A nanobody against methylthioribulose-1-phosphate dehydratase

The target was methylthioribulose-1-phosphate dehydratase, with the sequence: MWQERLGQLVTTCHWIGAKGWAPATGGNMSVRQDAQWCWLSESGRDKGSLTGEDFLQVDIATNQAPSGRKPSAETGLHTLVYRLFPEANVVLHVHTVNATVLSRIEKSATLNISGYEMQKTLTGQQSHLDTVPIAIFDNDQDIDALAKRIEQYAQDNPLNYGFLLRGHGLTCWGKDVNEARRQLEGLEFLFECEMQRRLYQRD

The starting nanobody, numbered sequentially along its chain, was: QVQLQESGGGLVQPGGSLRLSCAASGDISRITGIGWYRQSPGKQRELVATIIGGDFRLHVYSVKGRFTISRENAKNAWYLQMNSLKPEDTGVYYCHAALGEDGESWGQGTQVTVSS

Folding the sequences together gives this model.
């Protein structure tokens, strides 16, 4: 049930904070309550010490928080994922160094990763020979405009595992906290591998 | 199985108070969270408040500051204290138990009517 996922999300936020993946109150995390509502971390909260009081109920269709308190600036990205993927019940948005840098270095609209066993941690990947395509979008302070561009992309293209915002970070999701956390760990491991590979190959 | 029984509903004037109770029986060790939901006439059932684990309490904005969810560990009972009741709080109030990842149980509901 969604209540259990929110409790597990709080623990996961502490873990993300301990990893240094949400520095300076950056990053945001949510769980889906139902078809209408999600619970999203409030802006300006330290992820290493979050409590349940640091989550705001948000309308998935309208992006509005009834409390009048300000949800995360990236609210529209969380609600977009929940609208695009009915099976998604957890969304994680993190600011890791590897995701931030790779999204600036990779000039293509897609970061393609292959050749790593850890690809198999991602749902639907079965072999190191598969390709992990991660979509990259230009960052934008107008999150509504950004969400529209991502939505338009997803109409004609797969949007699997997660997506990157250039110089910003990673958004990923799962059906539950365990899957979302596994995909975050797998993606971040792969990003570190790509950073190291490019350094050794002077890419 | 987990069975839930609500009580404490009734008719009350605006500004009044009620205390709803939810008693759990059966395999109560499976309960991972308790919530109160309500269904107003012509509307879908909506969350009012929930307790997750022992300490984690959430209240929706429309009731925050007026309603308080609480737990009595020794009695396997949960409460919704409702103060400053308004006509828009009228509805059938359901106790809900989350039973791990995918399980749930619902009570039969108790009517709350706020009217002059």
């Amino acid at each position: 049930m969604w209540q259990e996922r929110l409790g597990q999300l709080v623990t996961t936020c502490h873990w993300i904070g301990a990893k240094g993946w949400a520095p300076a109150t950056g990053g945001n995390m949510s769980v889906r309550q139902d078809a209408q509502w999600c619970w999203l971390s409030e802006s300006g909260r330290d992820k290493g010490s979050l409590t349940g009081e640091d989550f705001l109920q948000v309308d998935i269709a309208t992006n509005q928080a009834p409390s009048g308190r300000k949800p995360s600036a990236e609210t529209g990205l969380h609600t977009l994922v929940y609208r695009l993927f009915p099976e998604a019940n957890v969304v994680l948005h993190v600011h890791t160094v590897n995701a931030t840098v790779l999204s600036r270095i990779e000039k293509s609209a897609t970061l393609n990763i292959s050749g790593y066993e850890m690809q198999k941690t991602l749902t639907g990947q079965q072999s190191h020979l598969d390709t992990v395509p991660i979509a990259i979008f230009d960052n934008d302070q107008d999150i509504d405009a950004l969400a529209k561009r991502i939505e338009q992309y997803a109409q004609d293209n797969p949007l699997n595992y997660g997506f990157l915002l250039r110089g910003h970070g990673l958004t990923c999701w799962g059906k539950d906290v365990n899957e979302a956390r596994r995909q975050l760990e797998g993606l971040e491991f792969l990003f570190e591998c790509e950073m190291q590979r490019r350094l050794y190959q002077r890419d | 199985q987990v069975q839930l029984q609500e009580s404490g509903g009734g008719l009350v004037q605006p500004g009044g108070s009620l205390r709803l109770s939810c008693a759990a029986s059966g395999d109560i060790s499976r309960i991972t969270g308790i919530g109160w939901y309500r269904q107003s006439p012509g509307k879908q059932r909506e969350l009012v408040a929930t307790i997750i684990g022992g300490d984690f309490r959430l209240h929706v904005y429309s009731v925050k500051g007026r309603f308080t969810i609480s737990r009595e560990n020794a009695k396997n009972a949960w409460y919704l204290q409702m103060n400053s009741l308004k006509p828009e709080d009228t509805g059938v109030y359901y106790c809900h138990a989350a039973l791990g990842e995918d399980g749930e149980s619902w009570g039969q509901g108790t009517q709350v009517t706020v009217s002059s």

No measurements lie behind this account; every structure and every effect on binding is a prediction.

The first variant combined the binder mutations T32→M in CDR1 and T50→R in CDR2, which the model indicated greatly weakened the interface. In the starting design, T50 rested against target W2 and Q3, while T32 only grazed target E4. The variant could not be placed on the target with confidence. A long, charged arginine may not fit the space of a threonine, but neither mutation could be blamed separately. The starting design remained the parent sequence.

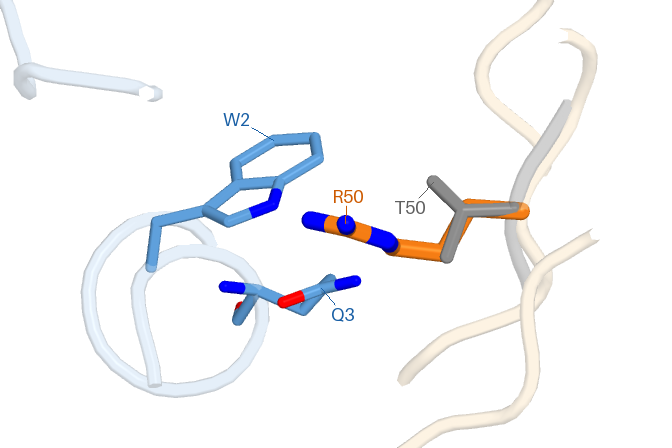
T50→R near target W2 and Q3, with the variant laid onto the earlier pose, the old side chain gray, the new one orange and target residues blue. The close-ups each come from a single predicted structure, whose polar contacts are dashed; some don't hold up in repeat predictions, and the text doesn't count them.

R57→K in CDR2, set against the parent sequence, gave stronger predicted binding. The arginine had no steady contact, and the lysine merely brushed target G52. Elsewhere, binder L47, F56 and L58 gained packing against target W39, T51 and G52, respectively. Since the charge was unchanged, the benefit may have been indirect, with lysine letting the hydrophobic side chains settle more closely. K57 was carried forward.

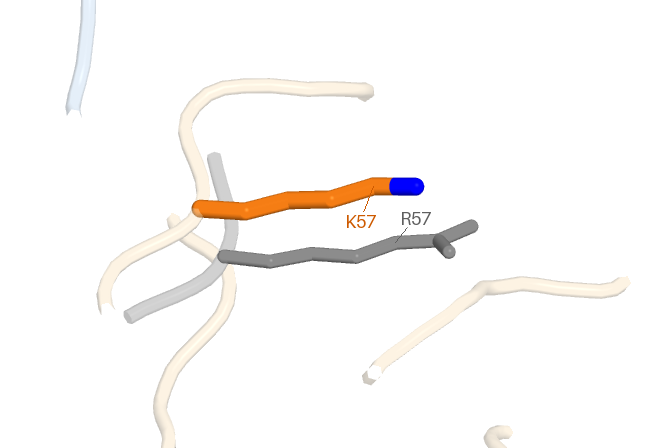
R57→K, with no target residue close enough to be drawn.

For E101→Q in CDR3, the computed effect on binding was unfavorable. Glutamine kept the backbone hydrogen bond to target M1, added one involving target E4 and removed a like-charge approach to target D176. However, it gave up the glutamate's salt bridge and packing with target R5, and binder L47 lost target W39. The attraction to R5 may have outweighed the nearby repulsion, and E101 stayed.

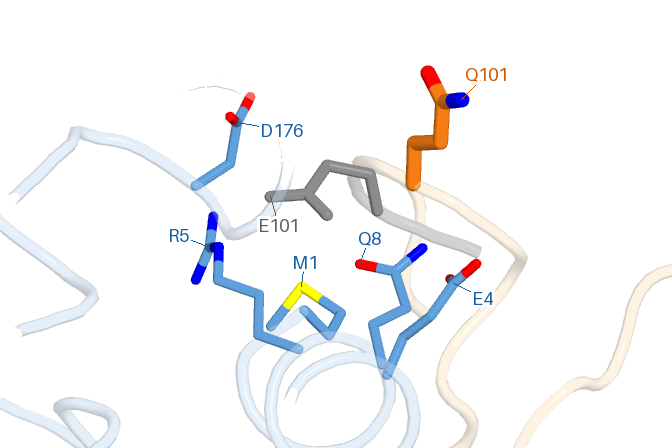
E101→Q with target M1, E4, R5, Q8 and D176.

In silico, the affinity of the CDR3 variant G100→W fell far below that of the parent sequence. Glycine had formed a main-chain hydrogen bond with target M1, whereas tryptophan found no lasting partner. Binder D102 picked up a bond to the M1 backbone, but binder I52 and F56 lost target L6 and T51, respectively. The loop probably needed glycine's small size or backbone freedom, and the mutation was dropped.

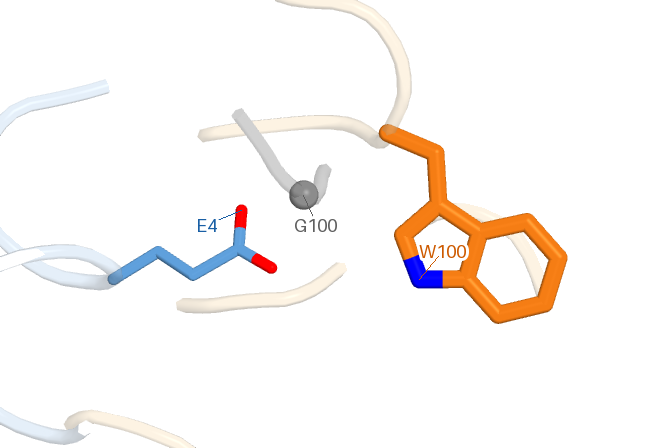
G100→W with target E4.

With I52→S in CDR2 and D102→V in CDR3, the modelled complex weakened greatly. Isoleucine had lain against target Q3 and L6; serine kept Q3 but exchanged L6 for a hydrogen bond to target E4. Valine lost the aspartate's faint touch on target M1. The nanobody shifted, making new contacts but losing others, including the hydrogen bond from its Y37 to target W2. Polar bonding may have been a poor substitute for nonpolar packing, although the mutations were not separated. Neither was kept.

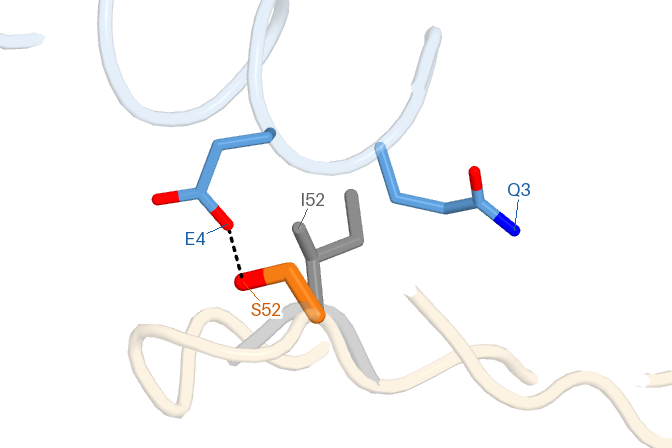
I52→S with target Q3 and E4, the old binder laid onto the new pose.

According to the model, G103→N in CDR3 weakened the interface. Both residues only skimmed target M1, but their neighbors rearranged. Binder G100 and E101 lost their main-chain hydrogen bonds to M1, while binder D102 bonded to the M1 backbone and took over the salt bridge with target R5. These replacements apparently did not repay the loss of backbone pairing, which a flexible glycine may have permitted. G103 was retained.

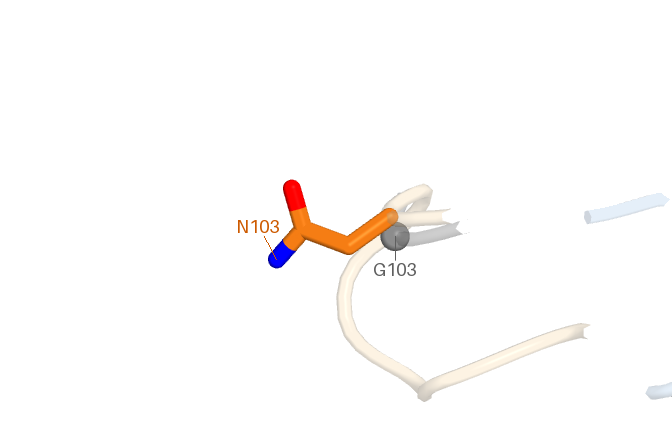
G103→N, with no target residue near enough to be shown.

H96→S in CDR3, compared with the parent sequence, gave far weaker predicted binding. Histidine lay at the edge of contact with target M1 and Q3, and serine held neither. Binder I52 also lost target L6, and binder F56 lost target V10 and T51. The histidine ring, which was kept, may therefore have supported the binding surface despite scarcely meeting the target itself.

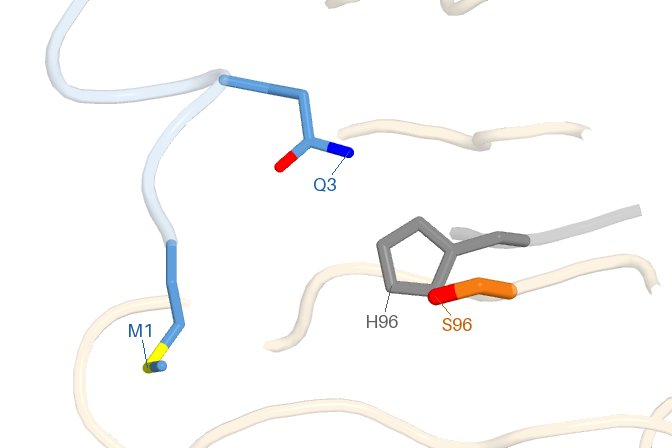
H96→S with target M1 and Q3.

The predicted effect of F56→V in CDR2 was unfavorable for binding. The phenyl ring had spread across target L6, V10, T51, G52 and F55, of which valine reached only G52. Binder L58 also came away from target W2, L6 and G52. Valine is hydrophobic but was presumably too small to cover this patch, and F56 remained.

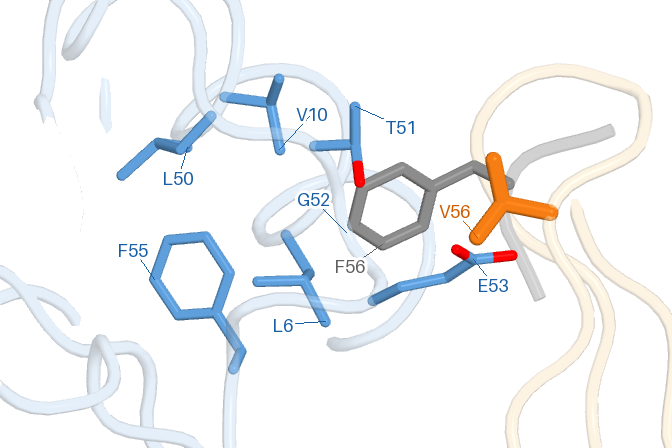
F56→V with target L6, V10, T51, G52 and F55 among the residues drawn.

In silico, the variant carrying T50→D and D102→W declined sharply in affinity relative to the parent sequence. Aspartate hydrogen-bonded to target Q3 but lost the threonine's packing against target W2. Tryptophan, like the residue it replaced, only grazed target M1. Binder L47 lost target Q33, and binder F56 lost target T51. Placing a carboxylate beside an indole ring may have carried a desolvation cost, though the new tryptophan could also have contributed. Both mutations were discarded.

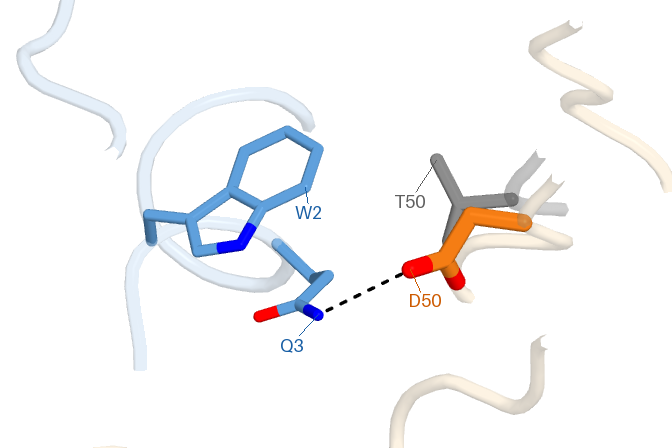
T50→D with target W2 and Q3.

Owing to E101→N and E104→F in CDR3, the predicted complex became much weaker. In the parent sequence both glutamates contacted target M1, and E101 also paired with target R5. Asparagine cannot form that salt bridge, but no reliable binding geometry emerged, so the contacts could not establish the cause. The parent sequence stood.

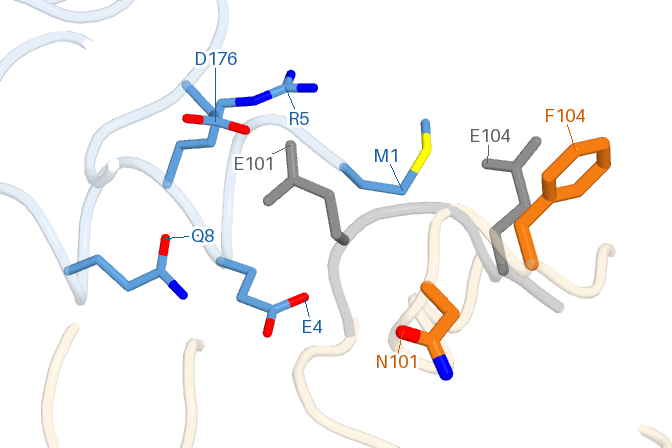
E101→N and E104→F with target M1, E4, R5, Q8 and D176.

The model indicated that L58→I in CDR2 severely weakened the interface. Leucine had nestled among target W2, L6, W39 and G52. Isoleucine held only L6 and W39, and binder F56 lost target T51. The two side chains are equal in size but branch at different carbons, which suggests that this site discriminated by shape. L58 was kept.

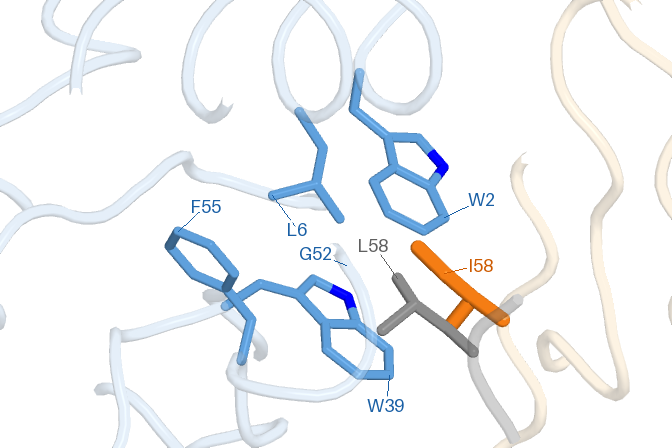
L58→I with target W2, L6, W39, G52 and F55.

G33→A in CDR1 together with D102→N, set against the parent sequence, gave stronger predicted binding. Glycine had made no steady contact, whereas alanine packed against target Q3, plausibly filling a small gap with its methyl group. Asparagine lost the aspartate's marginal contact with target M1. This variant alone could not apportion the credit, and both mutations joined K57 in the parent sequence.

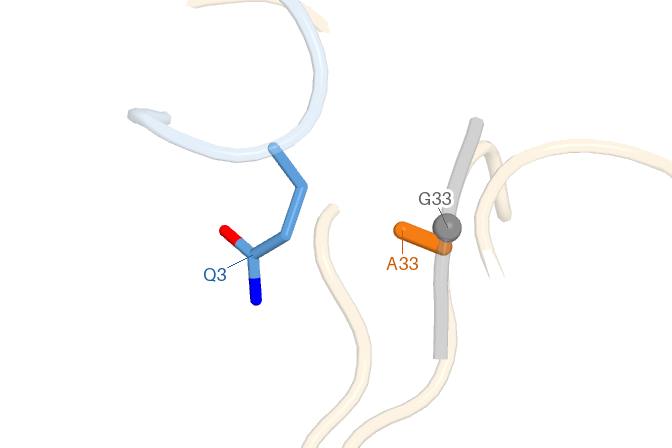
G33→A with target Q3.

For T32→V with the reversion N102→D, the computed effect on binding was about neutral. Binder T32 now formed a hydrogen bond to target E4, which the similarly shaped valine replaced with packing. Neither residue at binder position 102 engaged the target steadily. The parent sequence was unchanged.

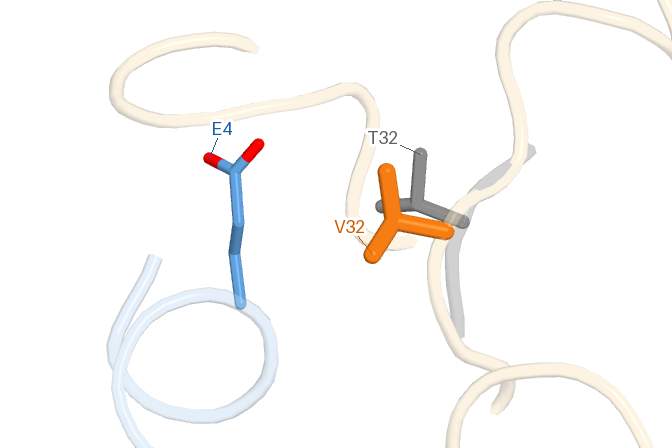
T32→V, from the variant also carrying N102→D, with target E4.

In silico, the affinity of the variant with T32→V alone was on par with the parent sequence, which again stood. Valine only brushed target E4, and binder E101 no longer lay close to the like charge of target D176. The threonine's hydrogen bond thus seemed dispensable. Because the valine variants fared alike with either residue at 102, A33 was the likelier source of the earlier gain.

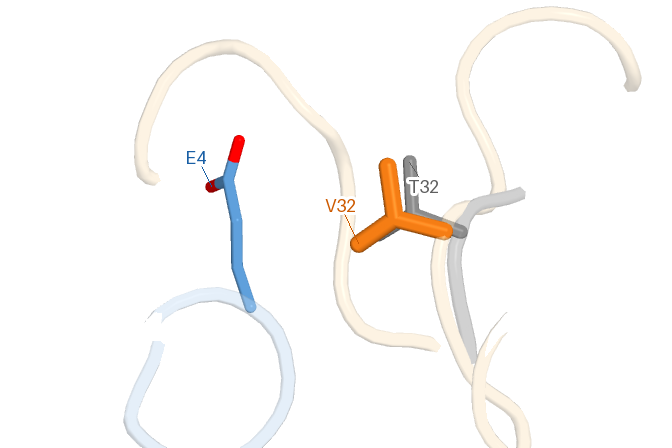
T32→V as a single mutation, with target E4.

With F56→Y and E104→F, the modelled complex weakened. Tyrosine kept target V10, T51 and G52 but lost L6 and F55, while phenylalanine at 104 lay against target M1 as glutamate had. Binder H96 gained packing with M1, but binder L58 lost target G52, and binder K64 traded a salt bridge with target E53 for a position near the like-charged target R69. The added hydroxyl may have displaced the ring from its nonpolar seat, although its effect was not isolated. Neither mutation was adopted.

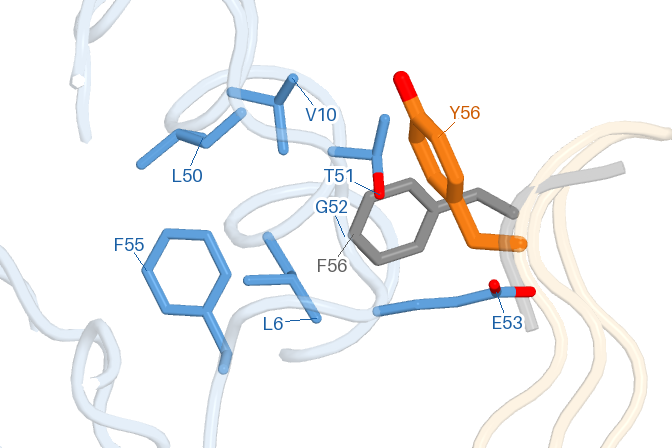
F56→Y with target L6, V10, T51, G52, E53 and F55 among the residues drawn.

The best design carried G33→A, R57→K and D102→N, had a confidently modelled interface and was predicted to bind far better than the start. Its sequence was: QVQLQESGGGLVQPGGSLRLSCAASGDISRITAIGWYRQSPGKQRELVATIIGGDFKLHVYSVKGRFTISRENAKNAWYLQMNSLKPEDTGVYYCHAALGENGESWGQGTQVTVSS

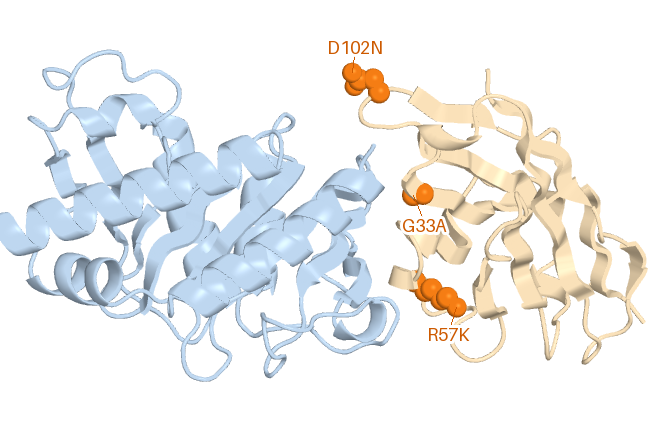
The whole final complex, with the target pale blue, the binder pale orange and side chains that differ from the start as orange spheres.

Against this target, the predictions favored a closely fitted hydrophobic CDR2: I52 against target Q3 and L6, a phenyl ring at 56 across target L6, V10 and F55, and leucine at 58 against target W2 and W39. Compact residues, A33 and T50, suited the space around target Q3, and lysine did better than arginine at 57. The binder's framework completed the surface, with Y37 bonding to target W2, L47 against target W2, Q33 and W39, Y61 against target P66 and S67, and K64 paired with target E53.

In CDR3, the predictions favored keeping H96, the glycines at 100 and 103, and E101, whose backbone bonded to target M1. Binder position 32 accepted threonine or valine, and 102 aspartate or asparagine. They argued against a smaller side chain at 56, altered branching at 58 and added bulk at those CDR3 glycines. Less certainly, because the evidence came from paired mutations, they also disfavored charge at 50 and a hydroxyl at 52 or 56.